A methionine in a loop, lying beside a group of beta strands, is the landmark of this site on a DUF3757 domain-containing protein from Pseudomonas. All structures and outcomes here are computed, and none has been checked by experiment.

Target: MLKKLTPCLLISAFLASTAHAESCPPGSSFHKLEEGIYTVTGLDGNPVKVNVMPDVDQPTLKSLKFTSARLLNKENSSAKVICRYENSTAGGSLGVELPTGKPVTGAGANWSGNDCVADDELKCAFN

Starting binder: DYKDKINDALRKNGLDDIEAEDVEADDDDFKAYFKDKDGNRYEAYVDLDDDDDERVNFPDGVSVMTYYDEDDDTVDLFFGLNNKFVEVRLPL

Folding the sequences together gives this model.
Amino acid sequence: MLKKLTPCLLISAFLASTAHAESCPPGSSFHKLEEGIYTVTGLDGNPVKVNVMPDVDQPTLKSLKFTSARLLNKENSSAKVICRYENSTAGGSLGVELPTGKPVTGAGANWSGNDCVADDELKCAFN
Amino acid sequence: DYKDKINDALRKNGLDDIEAEDVEADDDDFKAYFKDKDGNRYEAYVDLDDDDDERVNFPDGVSVMTYYDEDDDTVDLFFGLNNKFVEVRLPL
């Protein structure tokens, strides 16, 4: 009787799961698959492929720490988040390009314009 | 001016094998011309009318991504070379 309304409600509830802020992946979750392509742990805990720039050596990859996030074209569907990571001991760094597929806004007080510099990716959340 | 900003950032980050030789920016395009240590030449480019990015991979494992950020009227160059990620912001 009311079963036909359930699919639409589930779709809406599924979109509501995006209510919690997203963040750059943890620096400890990088695993190299091939040149320029790594995996990170996604929001649901599953691996997600990301393009990195550049490939880094194993000493650098072993202990990457988030350093900053930047919003590009934030009011467009082509919006992207650039996530930067460093290993200060090994001296390497890499960046990750995260297309959002939607306009994006920085969440929280650590954003200054389109830039967020913090020692923890959770301090540079975005929606 | 743009050429100097690019080269300053490259040298500060120890990226000595690539040099920006010229930059051409007009209403439609941003183009940066590079030379590697062997004399090969490359072009990094973004169409300022299309809100797209361009990625160029040089033979020595150098990568450049060029973005135009219309919100700030800024071209961003991201370099990947020698274990390092370097960003150069060029307000137009």

That methionine is the target's Met53, initially contacted by binder Ser63, Met65, Phe78 and Phe85. Nearby, the target offers nonpolar Leu72 and Ile82 and charged Arg70, Lys80 and Glu97. Each mutant carries edits to the incumbent, the best binder so far, and is compared with it.

Q: Could D51R, Y67R, G80Q and N83L give the binder a tighter hold?

A: No, the predicted hold stays similar, and the starting design remains the incumbent. Binder Leu83 gives up hydrogen bonds to target Asp57 and Thr60, and Arg51 and Arg67 also shed contacts. The binder's Gln80 may compensate by bonding to the backbone of target Ser93 and Gly95.

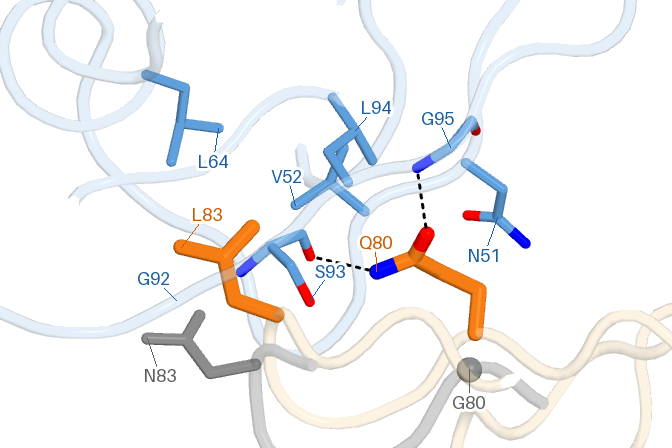
N83L and G80Q near target Ser93, Leu94 and Gly95, with old side chains gray, new ones orange and target residues blue. Throughout, dashed lines are the polar contacts of just the one model drawn; the discussion ignores those that don't recur across predictions.

Q: What would you expect from D53H, L81F, F85Y and R89W?

A: Expect weaker binding, probably. Binder His53 trades a salt bridge with target Lys80 for a hydrogen bond to Glu97. Binder Tyr85 loses the phenylalanine's packing on target Met53 and Ile82, perhaps because its hydroxyl fits poorly there.

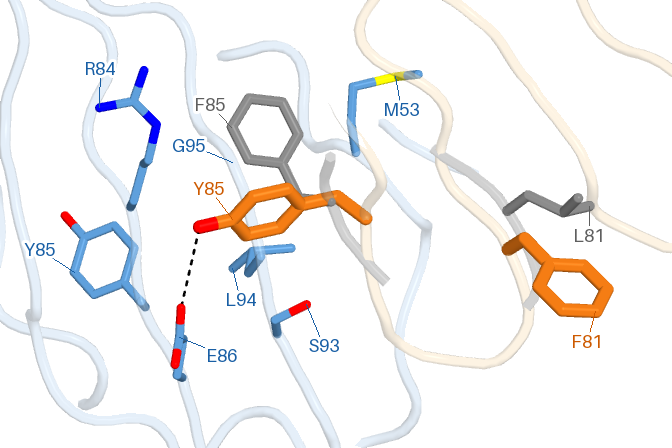
F85Y and L81F near target Met53, Arg84 and Leu94.

Q: If we swap in M65V, D71R, E87F and R89D, does the binder hold on differently?

A: Yes, it is predicted to lose hold badly, with no reliable pose. The edits shorten a side chain resting on target Met53 and remove binder Glu87's salt bridge to target Arg70, and either could matter.

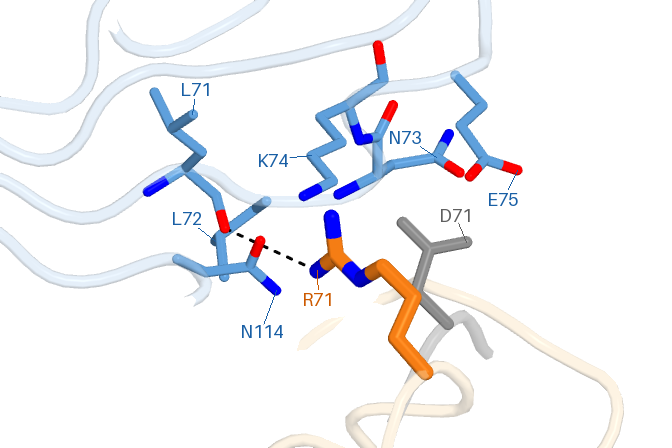
D71R near target Asn73, Lys74 and Glu75.

Q: What's the likely effect of M65H, D69G, F85L and E87Y?

A: Likely a large loss in binding. No convincing complex forms, so we can only suspect the changes to two contacts with target Met53 and the missing acid opposite its Arg70.

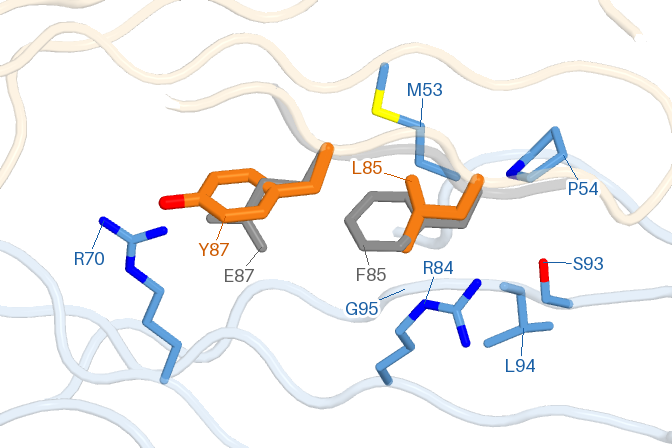
F85L and E87Y laid onto the incumbent's pose, near target Met53 and Arg70.

Q: Will the target be bound less tightly after V46A, D51P, D53P and S63Q?

A: No, more tightly in the prediction, and this mutant becomes the incumbent. Binder Pro51 and Pro53 pack on target Asn73 and Lys80 respectively, replacing aspartates, one of which sat near the like-charged target Glu97. Binder Gln63 keeps the contact with target Met53 and is long enough to bond to the Val52 backbone. Binder Ala46 makes no lasting contact. No single edit can be credited.

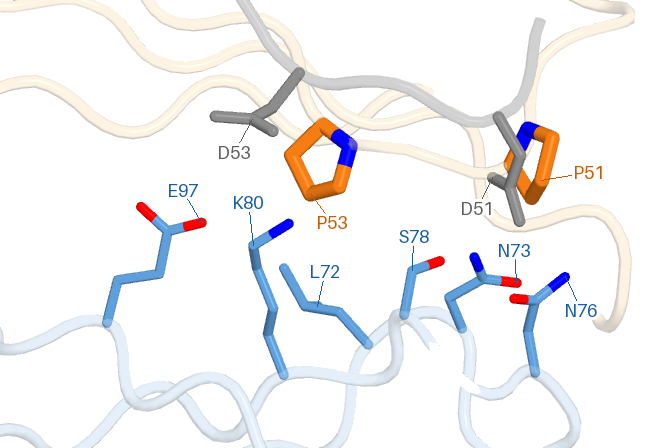
D51P and D53P near target Asn73, Lys80 and Glu97.

Q: In which direction do V64Q and K84G push binding?

A: Sharply downward, the model predicts, leaving no dependable pose. Both original residues only graze the target, so contacts do not explain this. The edits may unsettle the binder's own strands.

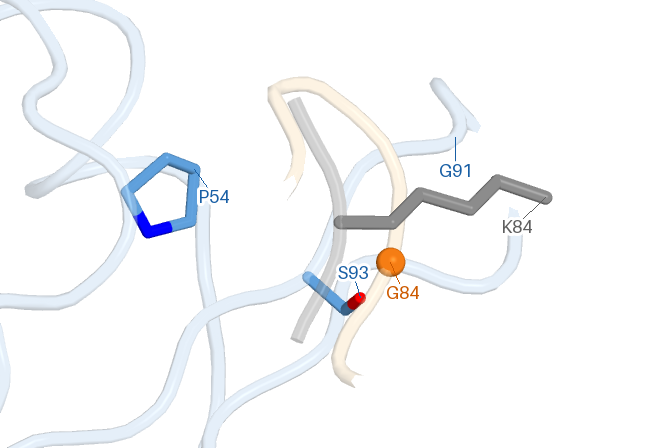
K84G near target Pro54, Gly91 and Ser93.

Q: Could D69Y and K84R tighten the hold?

A: No, the predicted hold is much looser. Binder Tyr69 packs on target Arg70 where the aspartate formed a salt bridge, while binder Arg84 finds no steady partner. The pose shifts, possibly to fit the ring, and binder Arg55 loses its salt bridge to target Glu97.

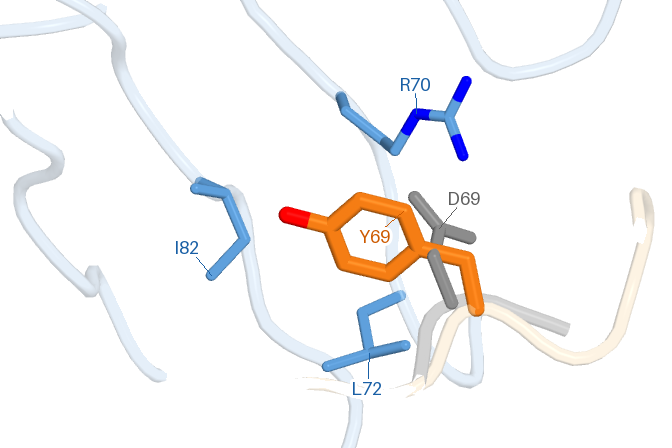
D69Y near target Arg70, Leu72 and Ile82, with the two binders overlaid.

Q: What would you expect from Q63K, M65Y, Y67W and L81I?

A: Expect much weaker binding. Binder Lys63 loses the bond to target Val52, and Tyr65 keeps target Met53 but not Ile82. Binder Trp67 spreads over target Leu72, Lys80 and Glu97, yet that broad contact does not rescue the mutant.

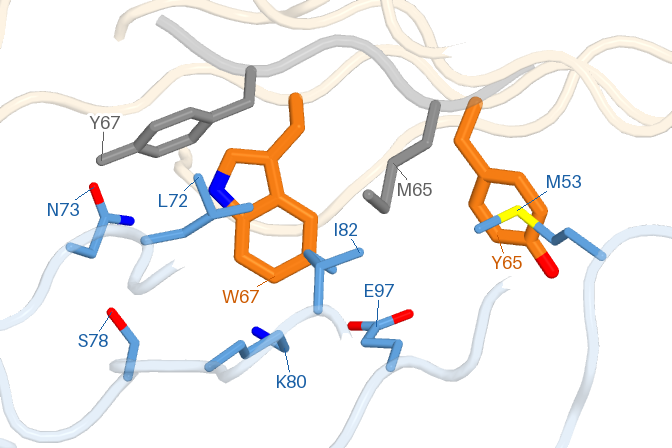
Y67W and M65Y near target Met53, Leu72 and Lys80.

Q: With P51G and Y67I, does the binder hold on any differently?

A: Yes, it is predicted to hold on better, and both edits join the incumbent. Binder Gly51 makes a backbone hydrogen bond to target Lys80, perhaps helped by glycine's flexibility. Binder Ile67 packs on target Leu72 and Lys80, whose nonpolar carbons plausibly suit a compact hydrophobic side chain. The gain comes even though binder Asp69 loses its salt bridge to target Arg70.

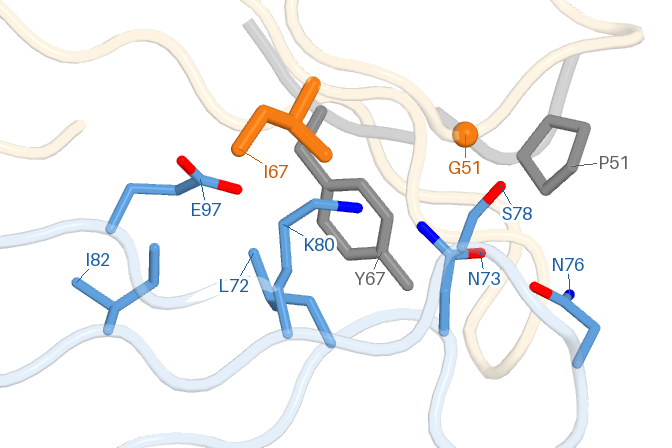
Y67I and P51G near target Leu72, Asn73 and Lys80.

Q: What's the likely effect of D71S and F85V?

A: Likely a loss in binding. Binder Ser71 preserves the bond to the backbone of target Lys74 but stops packing on Asn73. Binder Val85 still touches target Met53 and Leu94, but seems too short to reach Ile82, Arg84 and Gly95.

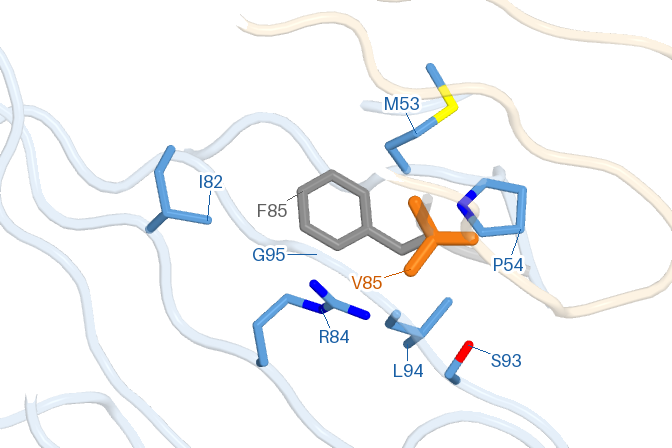
F85V near target Met53, Ile82 and Leu94.

Q: Will the target be bound less tightly after Y68E, E70K, F85Y and E87L?

A: Yes, far less tightly in the model, which finds no credible pose. Binder Glu70, which bonded to target Asn76, reverses charge, and target Arg70 loses its acidic partner. The blame cannot be divided.

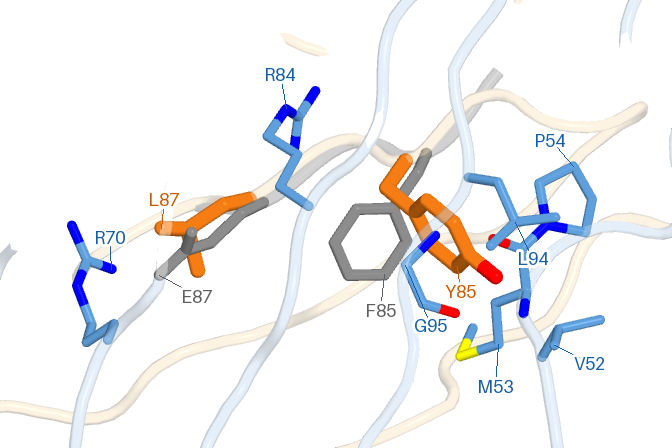
F85Y and E87L laid onto the incumbent's pose, near target Met53 and Arg70.

Q: In which direction do G51A and E87A push binding?

A: Steeply downward, as predicted here. Binder Ala51 lacks the backbone bond to target Lys80, and Ala87 cannot pair with target Arg70. The pose shifts, bringing that alanine against target Ser93, which suggests the lost links help position the binder.

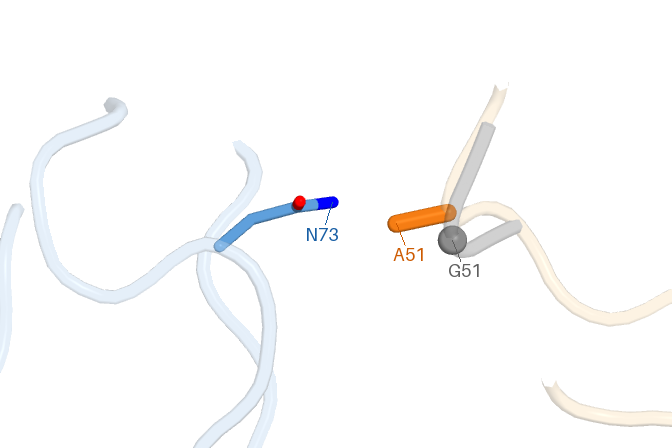
G51A near target Asn73, with the two binders overlaid.

Q: Could F79L and F85T strengthen the grip?

A: No, the computed grip is far looser. Binder Thr85 bonds to the backbone of target Ser93 but gives up the ring's packing on Ile82, Arg84 and Gly95. Binder position 79 hardly meets the target, so any effect there is probably indirect.

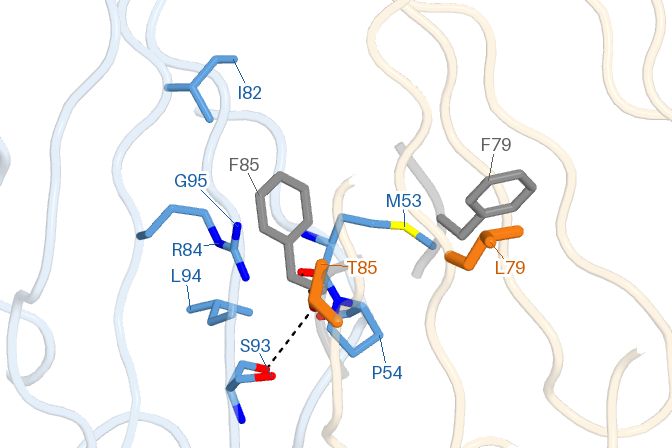
F85T and F79L near target Met53, Ile82 and Ser93.

Q: What would you expect from D52P, D76W, N83S and F85Y?

A: Expect much weaker binding. Binder Trp76 adds packing on target Arg70 and Leu72, but Ser83 drops the contacts with target Val56 and Asp57, and Tyr85 again misses target Ile82. Next to the new proline, binder Gly51 loses its bond to target Lys80.

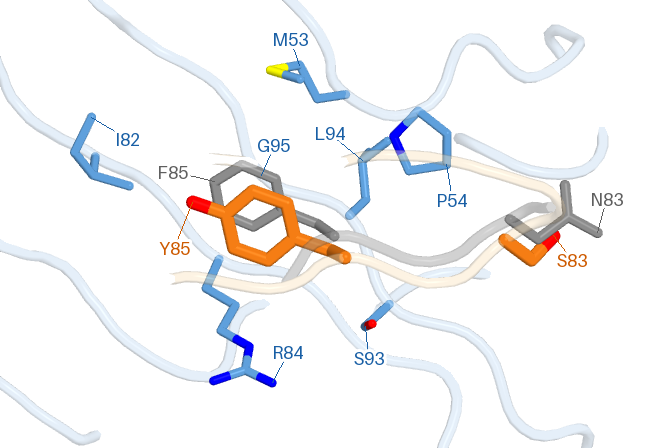
F85Y and N83S near target Met53, Ile82 and Ser93.

Q: If we swap in F79P and F85L, does the hold change?

A: Yes, the modelled hold collapses, and no trustworthy pose remains. Proline lacks the backbone NH used to pair strands and may disrupt the binder's sheet, while leucine offers target Met53 less surface than a ring.

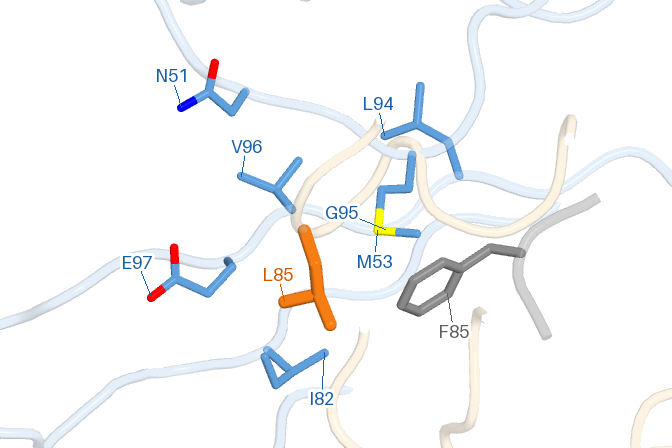
F85L laid onto the incumbent's pose, near target Met53, Ile82 and Leu94.

Q: What's the likely effect of I67E and E70R?

A: Likely a loss in binding. Binder Glu67 gains a salt bridge to target Lys80 but sits near Glu97, whose repulsion may offset it. That target glutamate also loses its pairing with binder Arg55, and binder Arg70 drops the bond to target Asn76.

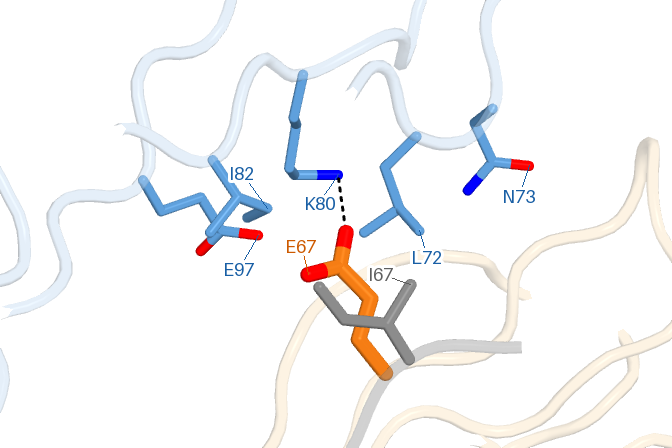
I67E near target Leu72, Lys80 and Glu97.

Q: Will the target be bound less tightly after E70M, K84N, F85S and E87Q?

A: Yes, much less tightly by prediction, with no settled pose. Losing both the ring against target Met53 and the charge opposite its Arg70 is a plausible cause.

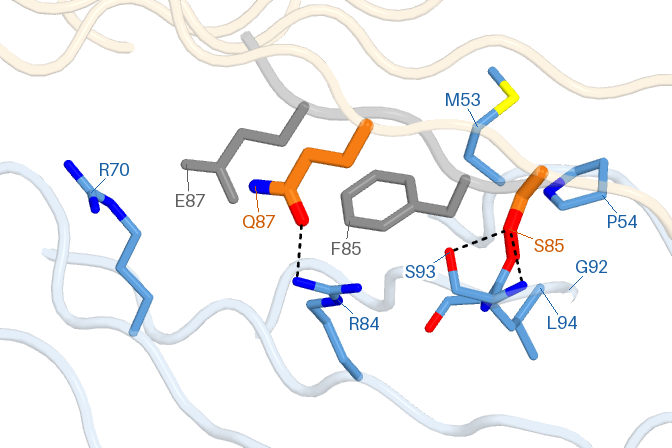
F85S and E87Q near target Met53, Arg70 and Arg84.

Q: In which direction do D52L, Y68L, D72R and E87M push binding?

A: Far downward in the model. Binder Met87 packs on target Arg70 but cannot match its charge, and a new salt bridge from binder Asp76 does not save the mutant. Binder Gly51 and Gln63 also lose their bonds to target Lys80 and Val52.

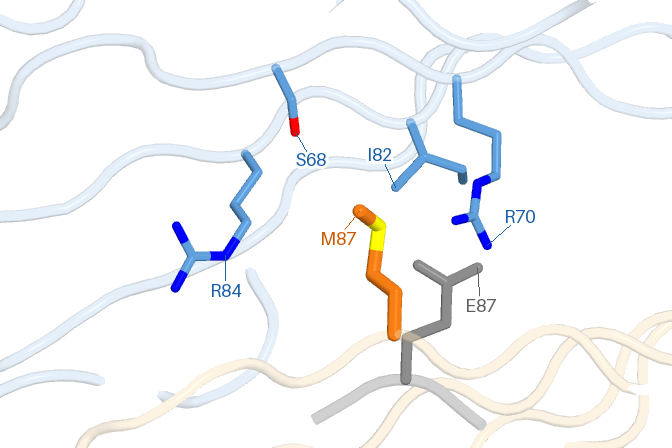
E87M near target Arg70, Ile82 and Arg84.

Q: Could E70D and F85Q give a tighter hold?

A: No, the predicted hold is much looser. Binder Gln85 hydrogen-bonds to target Arg84 and the Met53 backbone, apparently a poor exchange for the ring's packing. The shorter binder Asp70 no longer reaches target Asn76.

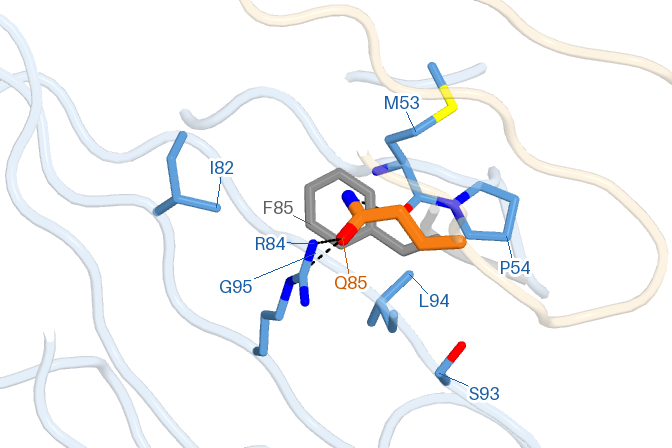
F85Q near target Met53, Arg84 and Ser93.

The best design carries V46A, D51G, D53P, S63Q and Y67I, and is predicted to bind far better than the start.

Final binder: DYKDKINDALRKNGLDDIEAEDVEADDDDFKAYFKDKDGNRYEAYADLDDGDPERVNFPDGVQVMTIYDEDDDTVDLFFGLNNKFVEVRLPL

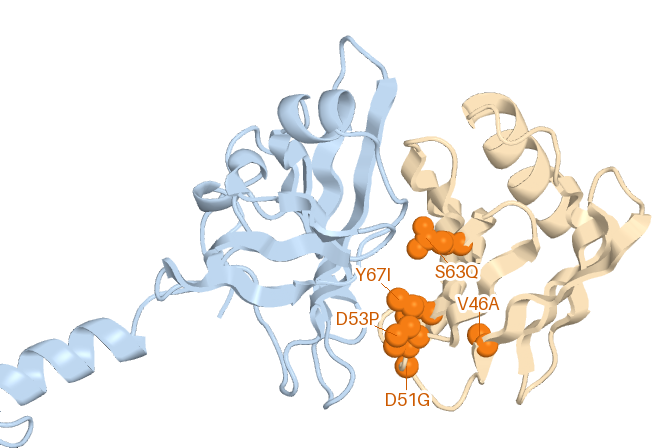
The final complex, with the target pale blue, the binder pale orange and side chains that differ from the start as orange spheres.

The predictions favor a hydrophobic cover for target Met53 and Ile82, built from binder Phe85, Phe78 and Met65, with a compact nonpolar Ile67 against target Leu72 and Lys80. They favor an acid at binder position 87 facing target Arg70. Every mutant that replaces Phe85 or Glu87 fares worse, although each also carries other edits.

Around this core, the favored design uses hydrogen bonds: binder Gln63 to the backbone of target Val52 and Asp55, Gly51 to target Lys80, Glu70 to target Asn73 and Asn76, and Asn83 to target Asp57 and Ser93. Binder Arg55 pairs with target Glu97. The predictions argue against smaller or more polar residues at binder position 85, uncharged ones at 87, an acid at 67, and glycine or proline introduced into the binder's strands, even where they hardly touch the target.